A phenylalanine on a loop of MacB, the macrolide export ATP-binding/permease protein, stands at the centre of this site. Beside it runs a leucine-rich helix ending in an arginine-bearing loop, and a heavily charged helix lies along another side. The binder is an 83-residue helical minibinder. Every structure here is computed, and every effect on binding is a prediction rather than a measurement.

Target: MLPLSLNDIAVTFPGLDSPVLTIPKLDIAAGERVAITGPSGSGKSTFVNIITGLERLTHGSARWGETELSALSESRRDRFRGENIGLIMQDFHLFSALSALDNVLLPARLARAAGTERIKRAHDLLERVGLSRHDQKTGTMSRGEMQRVAVARALLREPGIIVADEPTASLDAASGETVGSLLLELAEGATLIVVSHDQRLIAPLTREISLLAGVIASDEKRG

Starting design: MSELLKRQVEAFNRLIKAMEEKGIPEEEIDAVRMLRDQIPYIPAPKPYLKVRLPFSSFTDDVREDPEIMKEIRKLLKILEEGR

Computed backbone of the complex, before any changes:
């Protein structure tokens, strides 16, 4: 589990007159379960891109534990993300002609880390997310099943950080409830950040940070 | 779209060749071959992000090799142009 510290964040895009995200200070403790909410255009996607290192931070600081993302090259941000962040996204980012198992194992194979124990873990994770046909190509799966494959993939390397960006937004209510429950159950042992408008997923989280027009509008802890 | 796909596949093959010439273990090269073979099945938009995300998992032998990284940057540029 890694804590997050943001200081003096100001993100601008060419052609815009004002920052799309401004955060003077935000601290998230190791193991916290945090919802990021807000309307379309509030800065949520920029927030995800900054904290995962998908976008370079040119002003301010974004630190996970001992690692300052703003001090890393693009290649080193990629390394940090591959080693530390389980990333779950609305559009799955699965490869449709690969099996569920091959999709889950792909990052580990690129890391030369798909040995016997990791392969066994991949099978176990697929069973835990309720998928028994590990060799089924993901192009033949429902959206709910595809997102369960993506959850298993994100957890394979035992990340200290899990970032879920609208993980239930493409799913019907029943599938969304299943995926949301699995995410909350299986993310134990990590700092969890969930960007969502799905109240069933937000309600069990212990902190809600609301973004409006690129700034933190509220930051509420609850039980 | 056939000509863009041909360029994308060729860029993957140059990356694979550079990895082979540098002695990168076959497990890692095979994963790149699997990604190459998926390119025809990625609907528009966004082959760029789909490929970039798993590339976060490359080992340091790849990340620290300037000839391999040159081919990675060329591949990602071609994938970005295809959006």
């Amino acid at each position: 589990m890694l804590p997050l510290s943001l200081n003096d964040i100001a993100v601008t895009f060419p052609g815009l007159d004002s920052p799309v995200l401004t955060i003077p200070k935000l601290d998230i403790a190791a193991g916290e379960r945090v919802a990021i909410t807000g309307p379309s255009g509030s800065g949520k996607s920029t927030f995800v891109n900054i904290i995962t290192g998908l976008e370079r931070l040119t002003h301010g600081s974004a630190r996970w534990g001992e690692t300052e993302l703003s001090a890393l090259s693009e290649s080193r941000r990629d390394r940090f993300r591959g080693e530390n962040i389980g990333l779950i996204m609305q559009d799955f980012h699965l490869f449709s002609a690969l099996s569920a198992l091959d999709n889950v194992l792909l990052p580990a194979r690129l890391a030369r880390a798909a040995g016997t124990e990791r392969i066994k873990r991949a099978h176990d994770l697929l069973e835990r997310v309720g998928l028994s046909r590990h060799d089924q190509k993901t192009g033949t799966m429902s959206r709910g099943e595809m997102q369960r494959v993506a959850v298993a993939r994100a957890l394979l390397r035992e990340p200290g950080i899990i970032v879920a960006d609208e993980p239930t937004a493409s799913l019907d209510a029943a599938s969304g409830e299943t995926v949301g429950s699995l995410l909350l159950e299986l993310a134990e042992g990590a700092t969890l950040i969930v960007v969502s408008h799905d109240q069933r997923l937000i309600a069990p989280l212990t902190r809600e940070i609301s973004l409006l027009a690129g700034v933190i509008a509220s930051d509420e802890k609850r039980g | 779209m056939s000509e863009l796909l041909k360029r994308q596949v060729e860029a993957f093959n140059r990356l694979i060749k550079a990895m082979e010439e540098k002695g990168i273990p076959e497990e890692e090269i095979d994963a790149v071959r699997m990604l190459r073979d998926q390119i025809p099945y990625i609907p528009a938009p966004k082959p760029y992000l789909k490929v970039r995300l798993p590339f976060s998992s490359f080992t340091d032998d790849v990340r620290e090799d300037p000839e391999i990284m040159k081919e990675i940057r060329k591949l990602l540029k071609i994938l970005e142009e295809g959006r």

## Mutant 1: positions 27 and 38

E27L with Q38L is predicted to bind far worse than the starting design. In the binder's second helix, Glu27 and Gln38 hydrogen-bond to the backbone of target Ala114 and Ala97, respectively. Leucine side chains can make neither bond, which may be why the mutant has no reliable placement.

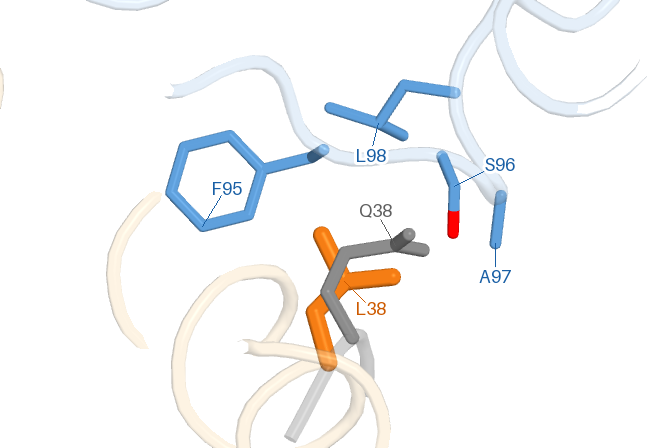
Q38L beside target Phe95, Ala97 and Leu98, with the old side chain gray, the new one orange and target residues blue. The close-ups each come from a single predicted structure, whose polar contacts are dashed; a bond that most other predictions lack is treated as absent in the text.

## Mutant 2: positions 28 and 56

The pair E28Y and S56K is also predicted to bind much worse. Binder Glu28 forms a salt bridge with target Arg112, and Ser56, in the third helix, hydrogen-bonds to target Arg81. Tyrosine is bulky and uncharged, while lysine would bring positive charge toward Arg81. Either could explain why no convincing complex emerges.

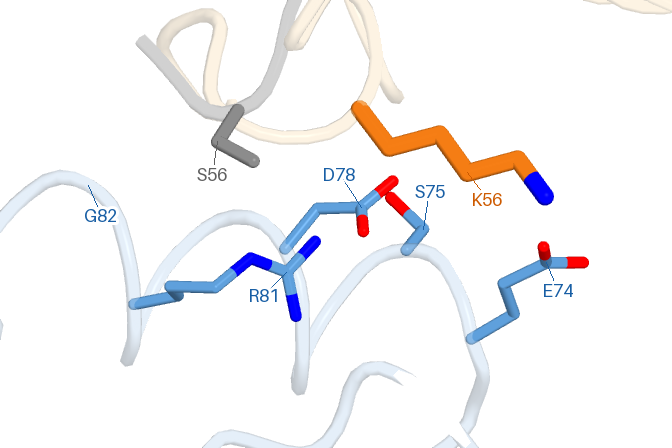
S56K, laid onto the earlier design's pose, near target Asp78 and Arg81.

## Mutant 3: positions 28, 41 and 57

With E28W, Y41F and S57H, predicted binding is far worse. Originally, binder Glu28 pairs with target Arg112, Tyr41 rests on target Ala97, and Ser57 hydrogen-bonds to target Ala111 and Arg157. The mutant's position is too uncertain to single out a cause, though a large ring at 28 recurs.

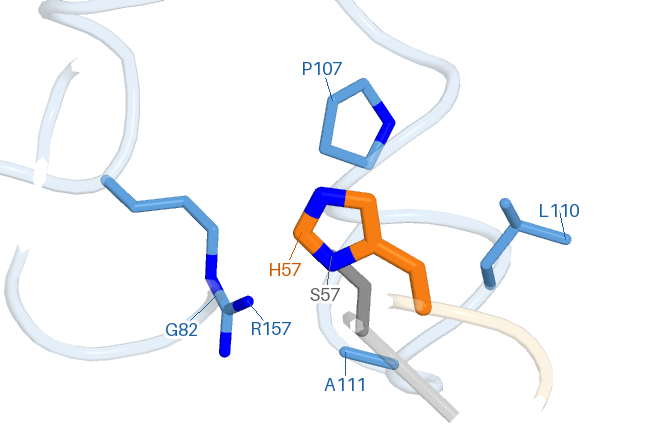
S57H among target Pro107, Ala111 and Arg157.

## Mutant 4: positions 25, 27 and 63

Combining P25W, E27Q and R63Y gives a design predicted to bind worse. Tryptophan lies against target Arg112 as proline did, but Gln27 only grazes the target and loses the bond to Ala114. In the fourth helix, Tyr63 keeps arginine's packing without its bond to the backbone of target Ser75. Binder Thr59 also loses its bond to Arg112, so the cost may be shared.

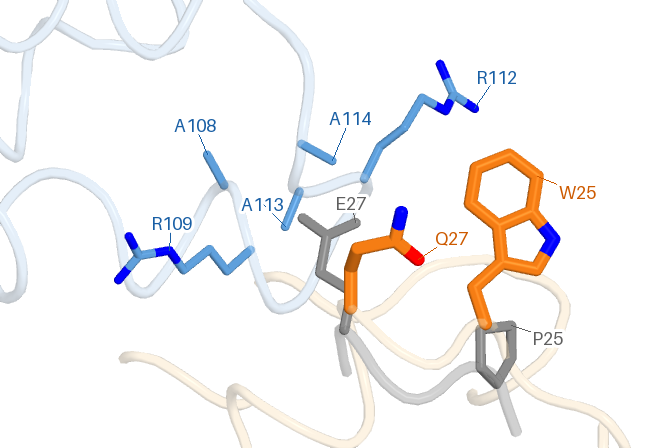
E27Q and P25W near target Arg109, Arg112 and Ala114.

## Mutant 5: positions 49 and 52

L49R plus R52G is predicted to bind far worse. In the third helix, Leu49 leans on target His93, and Arg52 forms salt bridges with target Glu74 and Asp78. Glycine removes those bridges and tends to loosen helices, while arginine puts charge into a packing position. The model finds no dependable fit.

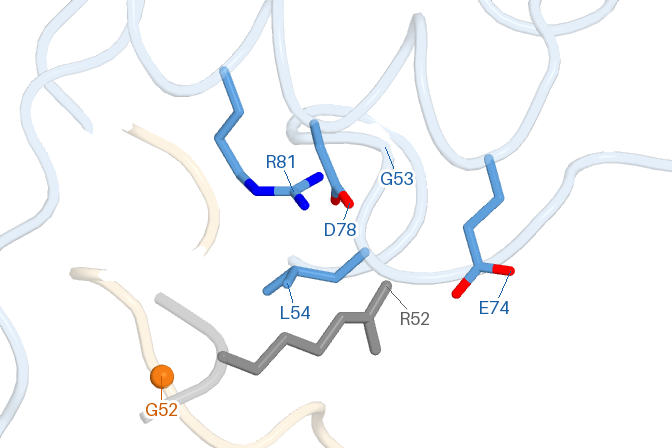
R52G near target Glu74, Asp78 and Arg81.

## Mutant 6: positions 42, 56 and 63

For I42L, S56Q and R63L, the prediction is much worse binding. Binder Ile42 touches target Phe95 from a loop, while Ser56 and Arg63 hydrogen-bond to the target's charged helix. Glutamine may crowd the space serine fills, and leucine cannot replace arginine's bond, but without a trustworthy pose these remain guesses.

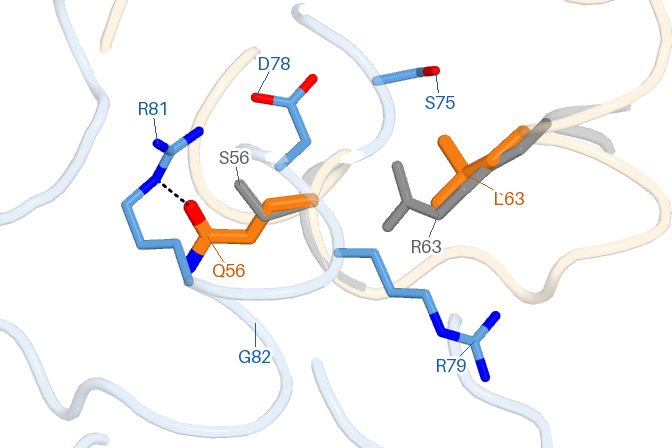
S56Q and R63L along target Ser75, Asp78, Arg79 and Arg81.

## Mutant 7: position 50

K50M is predicted to bind far better and becomes the working design. The third helix's Lys50 lies across target His93 and Phe95 and hydrogen-bonds to the backbone of Leu94. Methionine gives up that bond but packs against all three. It probably offers similar reach without the cost of burying a charge.

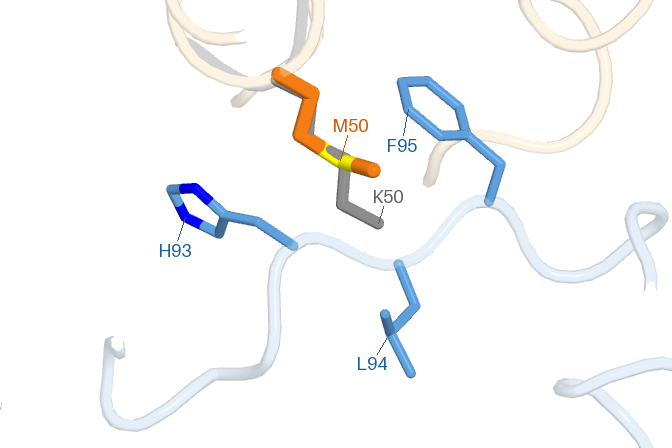
K50M against target His93, Leu94 and Phe95.

## Mutant 8: position 50

M50V is predicted to bind far worse than the working design, so methionine stays. Valine still touches target His93 and Phe95 but no longer Leu94. Being nonpolar is apparently insufficient: the patch seems to need length, and valine's branching also suits a helix less well.

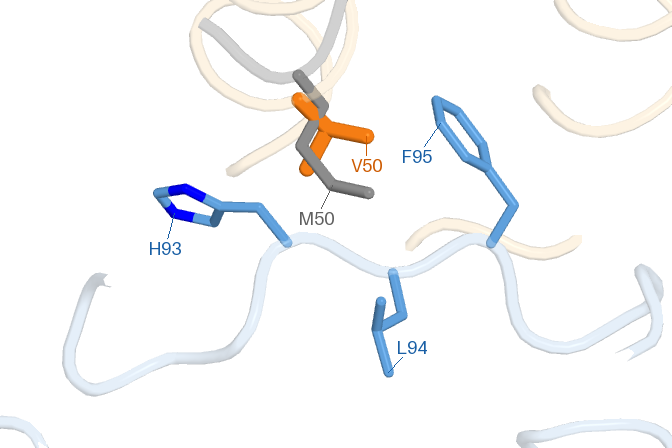
M50V beside target His93, Leu94 and Phe95.

## Mutant 9: positions 38 and 57

Q38E and S57H together improve predicted binding, and both are kept. Glu38 retains glutamine's packing and hydrogen-bonds to the backbone of target Ser96, Ala97 and Leu98, where glutamine bonded only to Ala97. A carboxylate is well suited to gathering consecutive backbone NH groups. His57 keeps the bond to target Arg157 and gains one to the backbone of Gly82, though the backbone bond to Ala111 drops away. Either change could account for the gain, and S57H alone is unlikely to explain mutant 3.

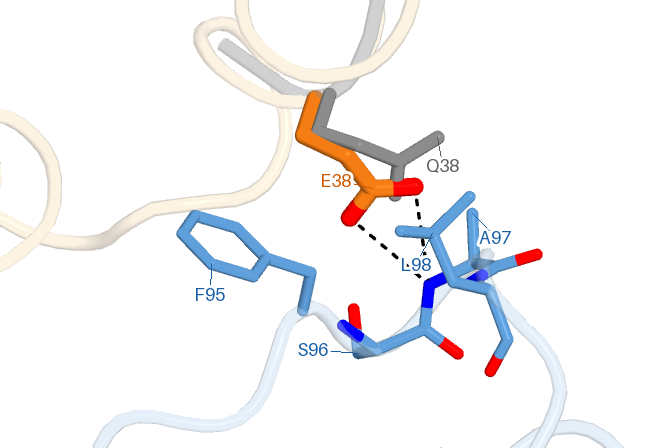
Q38E beside target Ser96, Ala97 and Leu98.

## Mutant 10: position 52

Predicted binding is worse with R52H. In the working design, Arg52 bridges target Glu74 and Asp78 and also packs and hydrogen-bonds with target Leu54. Histidine, shorter and mostly neutral, manages only a hydrogen bond to Asp78, suggesting that the salt bridges matter.

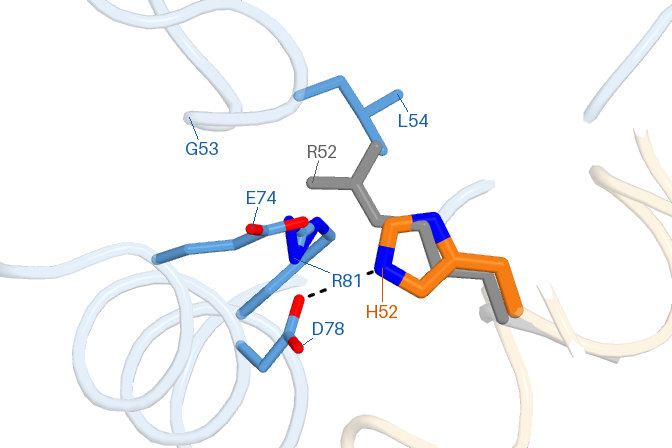
R52H near target Leu54, Glu74 and Asp78.

## Mutant 11: position 52

R52K is predicted to bind about as well, and the working design keeps arginine. Lysine preserves both salt bridges while giving up target Leu54. Taken with the histidine result, this points to a long, positive side chain reaching Glu74 and Asp78 as the main requirement.

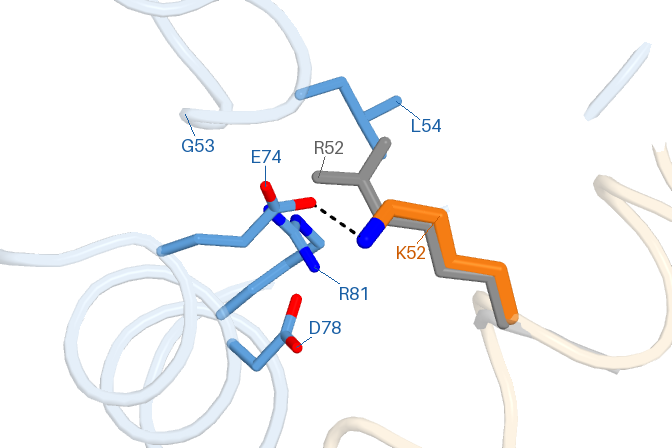
R52K near target Glu74 and Asp78.

## Mutant 12: position 63

The charge reversal R63E is predicted to bind worse. Arginine bonds to the backbone of target Ser75 and lies along Asp78 and Arg79, whereas glutamate merely brushes Ser75 and Arg79. Although Arg79 is positive, no salt bridge forms to make up for the loss, perhaps because Asp78 repels the new acid.

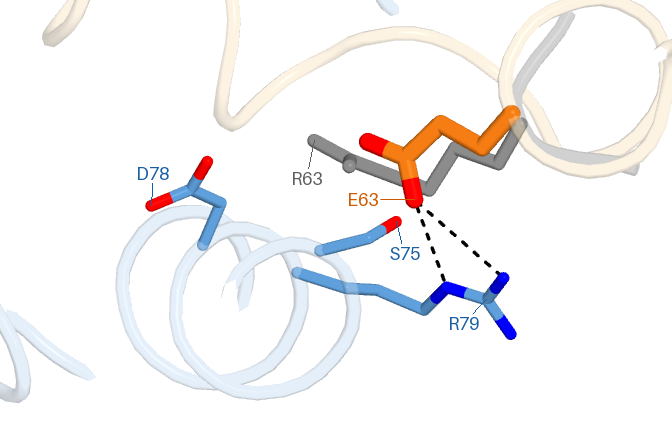
R63E near target Ser75, Asp78 and Arg79.

## Mutant 13: positions 11, 54 and 74

A11G, P54M and K74A yield a design predicted to bind better, and all three carry forward. Binder Pro54 touches target Phe95 and Leu106; methionine keeps both and extends to Pro107, Leu110 and Arg153. Binder positions 11 and 74 make no lasting target contact before or after. Fuller packing of this largely nonpolar pocket is the likeliest explanation, though P54M is not tested alone.

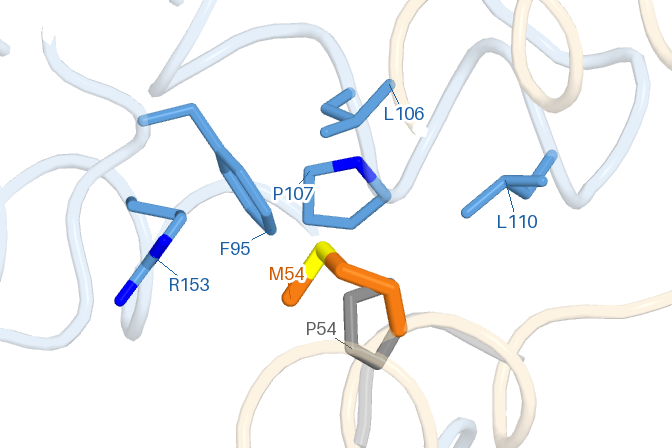
P54M among target Phe95, Leu106, Pro107, Leu110 and Arg153.

## Mutant 14: positions 28, 63 and 64

E28Q, R63F and E64D leave predicted binding about the same and are not adopted. Gln28 trades the salt bridge with target Arg112 for hydrogen bonds to that residue and the backbone of Leu110. Phe63 retains only the contact with target Arg79. Asp64 forms salt bridges with target Arg76 and Arg79, where glutamate only skimmed Arg76, so gains may offset losses.

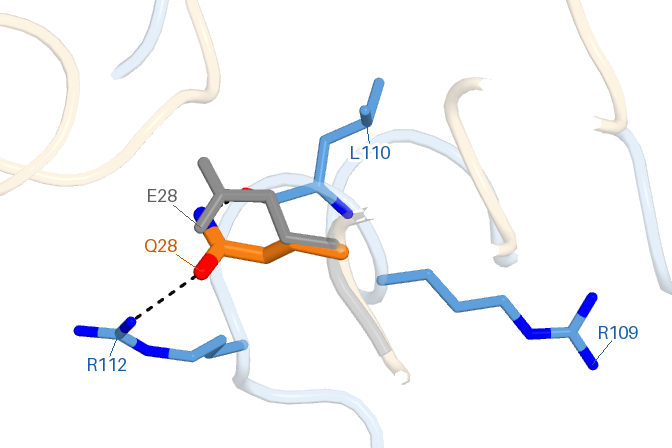
E28Q beside target Leu110 and Arg112.

## Mutant 15: position 28

On its own, E28Q makes no appreciable difference to predicted binding, and Glu28 stays. Glutamine again hydrogen-bonds to target Leu110 and Arg112. The charge therefore seems dispensable when a similarly sized polar group takes over.

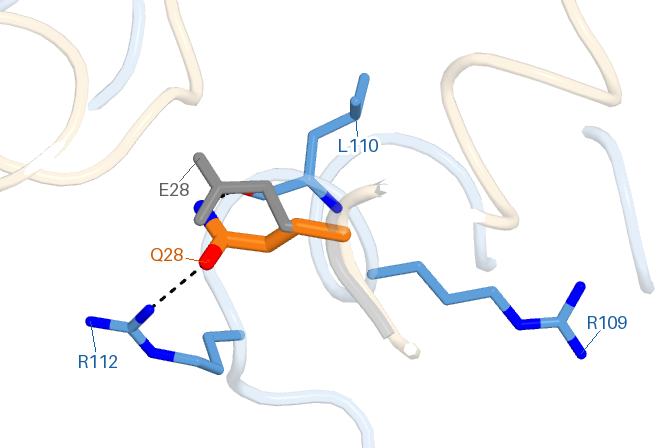
E28Q with target Arg109, Leu110 and Arg112.

## Mutant 16: positions 31 and 60

A31E with D60E is predicted to bind worse, leaving the working design as it is. Glu60 keeps aspartate's salt bridge to target Arg79. Glu31 adds target Leu106 to alanine's contacts with Arg109 and Leu110, but forms no salt bridge. One helical turn away, binder Glu27 loses its hold on target Arg109, Arg112 and Ala114. A larger, charged residue against the leucines may be displacing it.

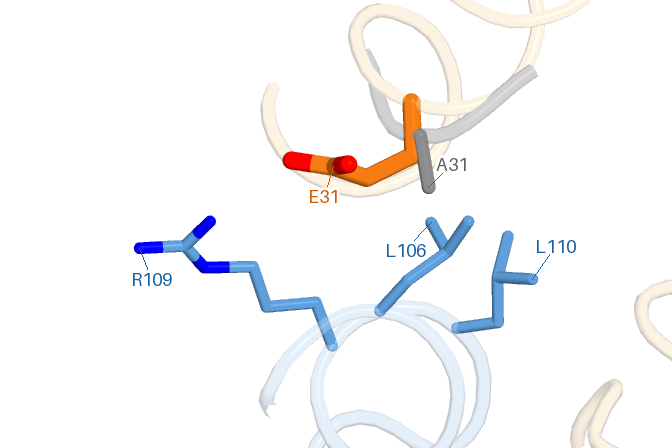
A31E against target Leu106, Arg109 and Leu110.

## What MacB wants from a binder

The best design is mutant 13, which carries A11G, Q38E, K50M, P54M, S57H and K74A and is predicted to bind far better than the start.

Final design: MSELLKRQVEGFNRLIKAMEEKGIPEEEIDAVRMLRDEIPYIPAPKPYLMVRLMFSHFTDDVREDPEIMKEIRALLKILEEGR

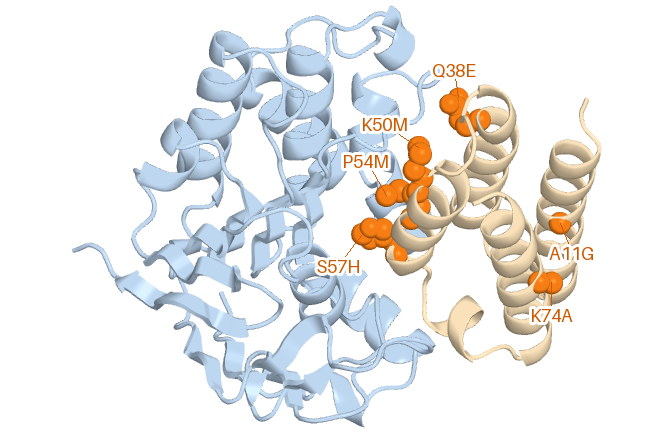
The final complex, target pale blue and binder pale orange, with side chains that differ from the start as orange spheres.

The predictions favor long, flexible, nonpolar side chains around target Phe95. Methionine at binder position 50 is the clearest case, and methionine at 54 probably helps by reaching toward Leu110.

Around that core, they favor polar groups matched to particular partners: glutamate at 38 for the target's Ser96 to Leu98 backbone and histidine at 57 for Gly82 and Arg157, a pair that improves the design together. Position 52 suits arginine or lysine, facing Glu74 and Asp78, and arginine at 63 lies along the same target helix. By the Arg112 loop, Glu27 appears worth keeping, and 28 accepts glutamate or glutamine.

Single changes argue against valine at 50, histidine at 52 and glutamate at 63. Less certainly, since these appear only in combinations, the predictions disfavor aromatic rings at 28, leucine at 27 or 38, longer side chains at 56 and glutamate at 31.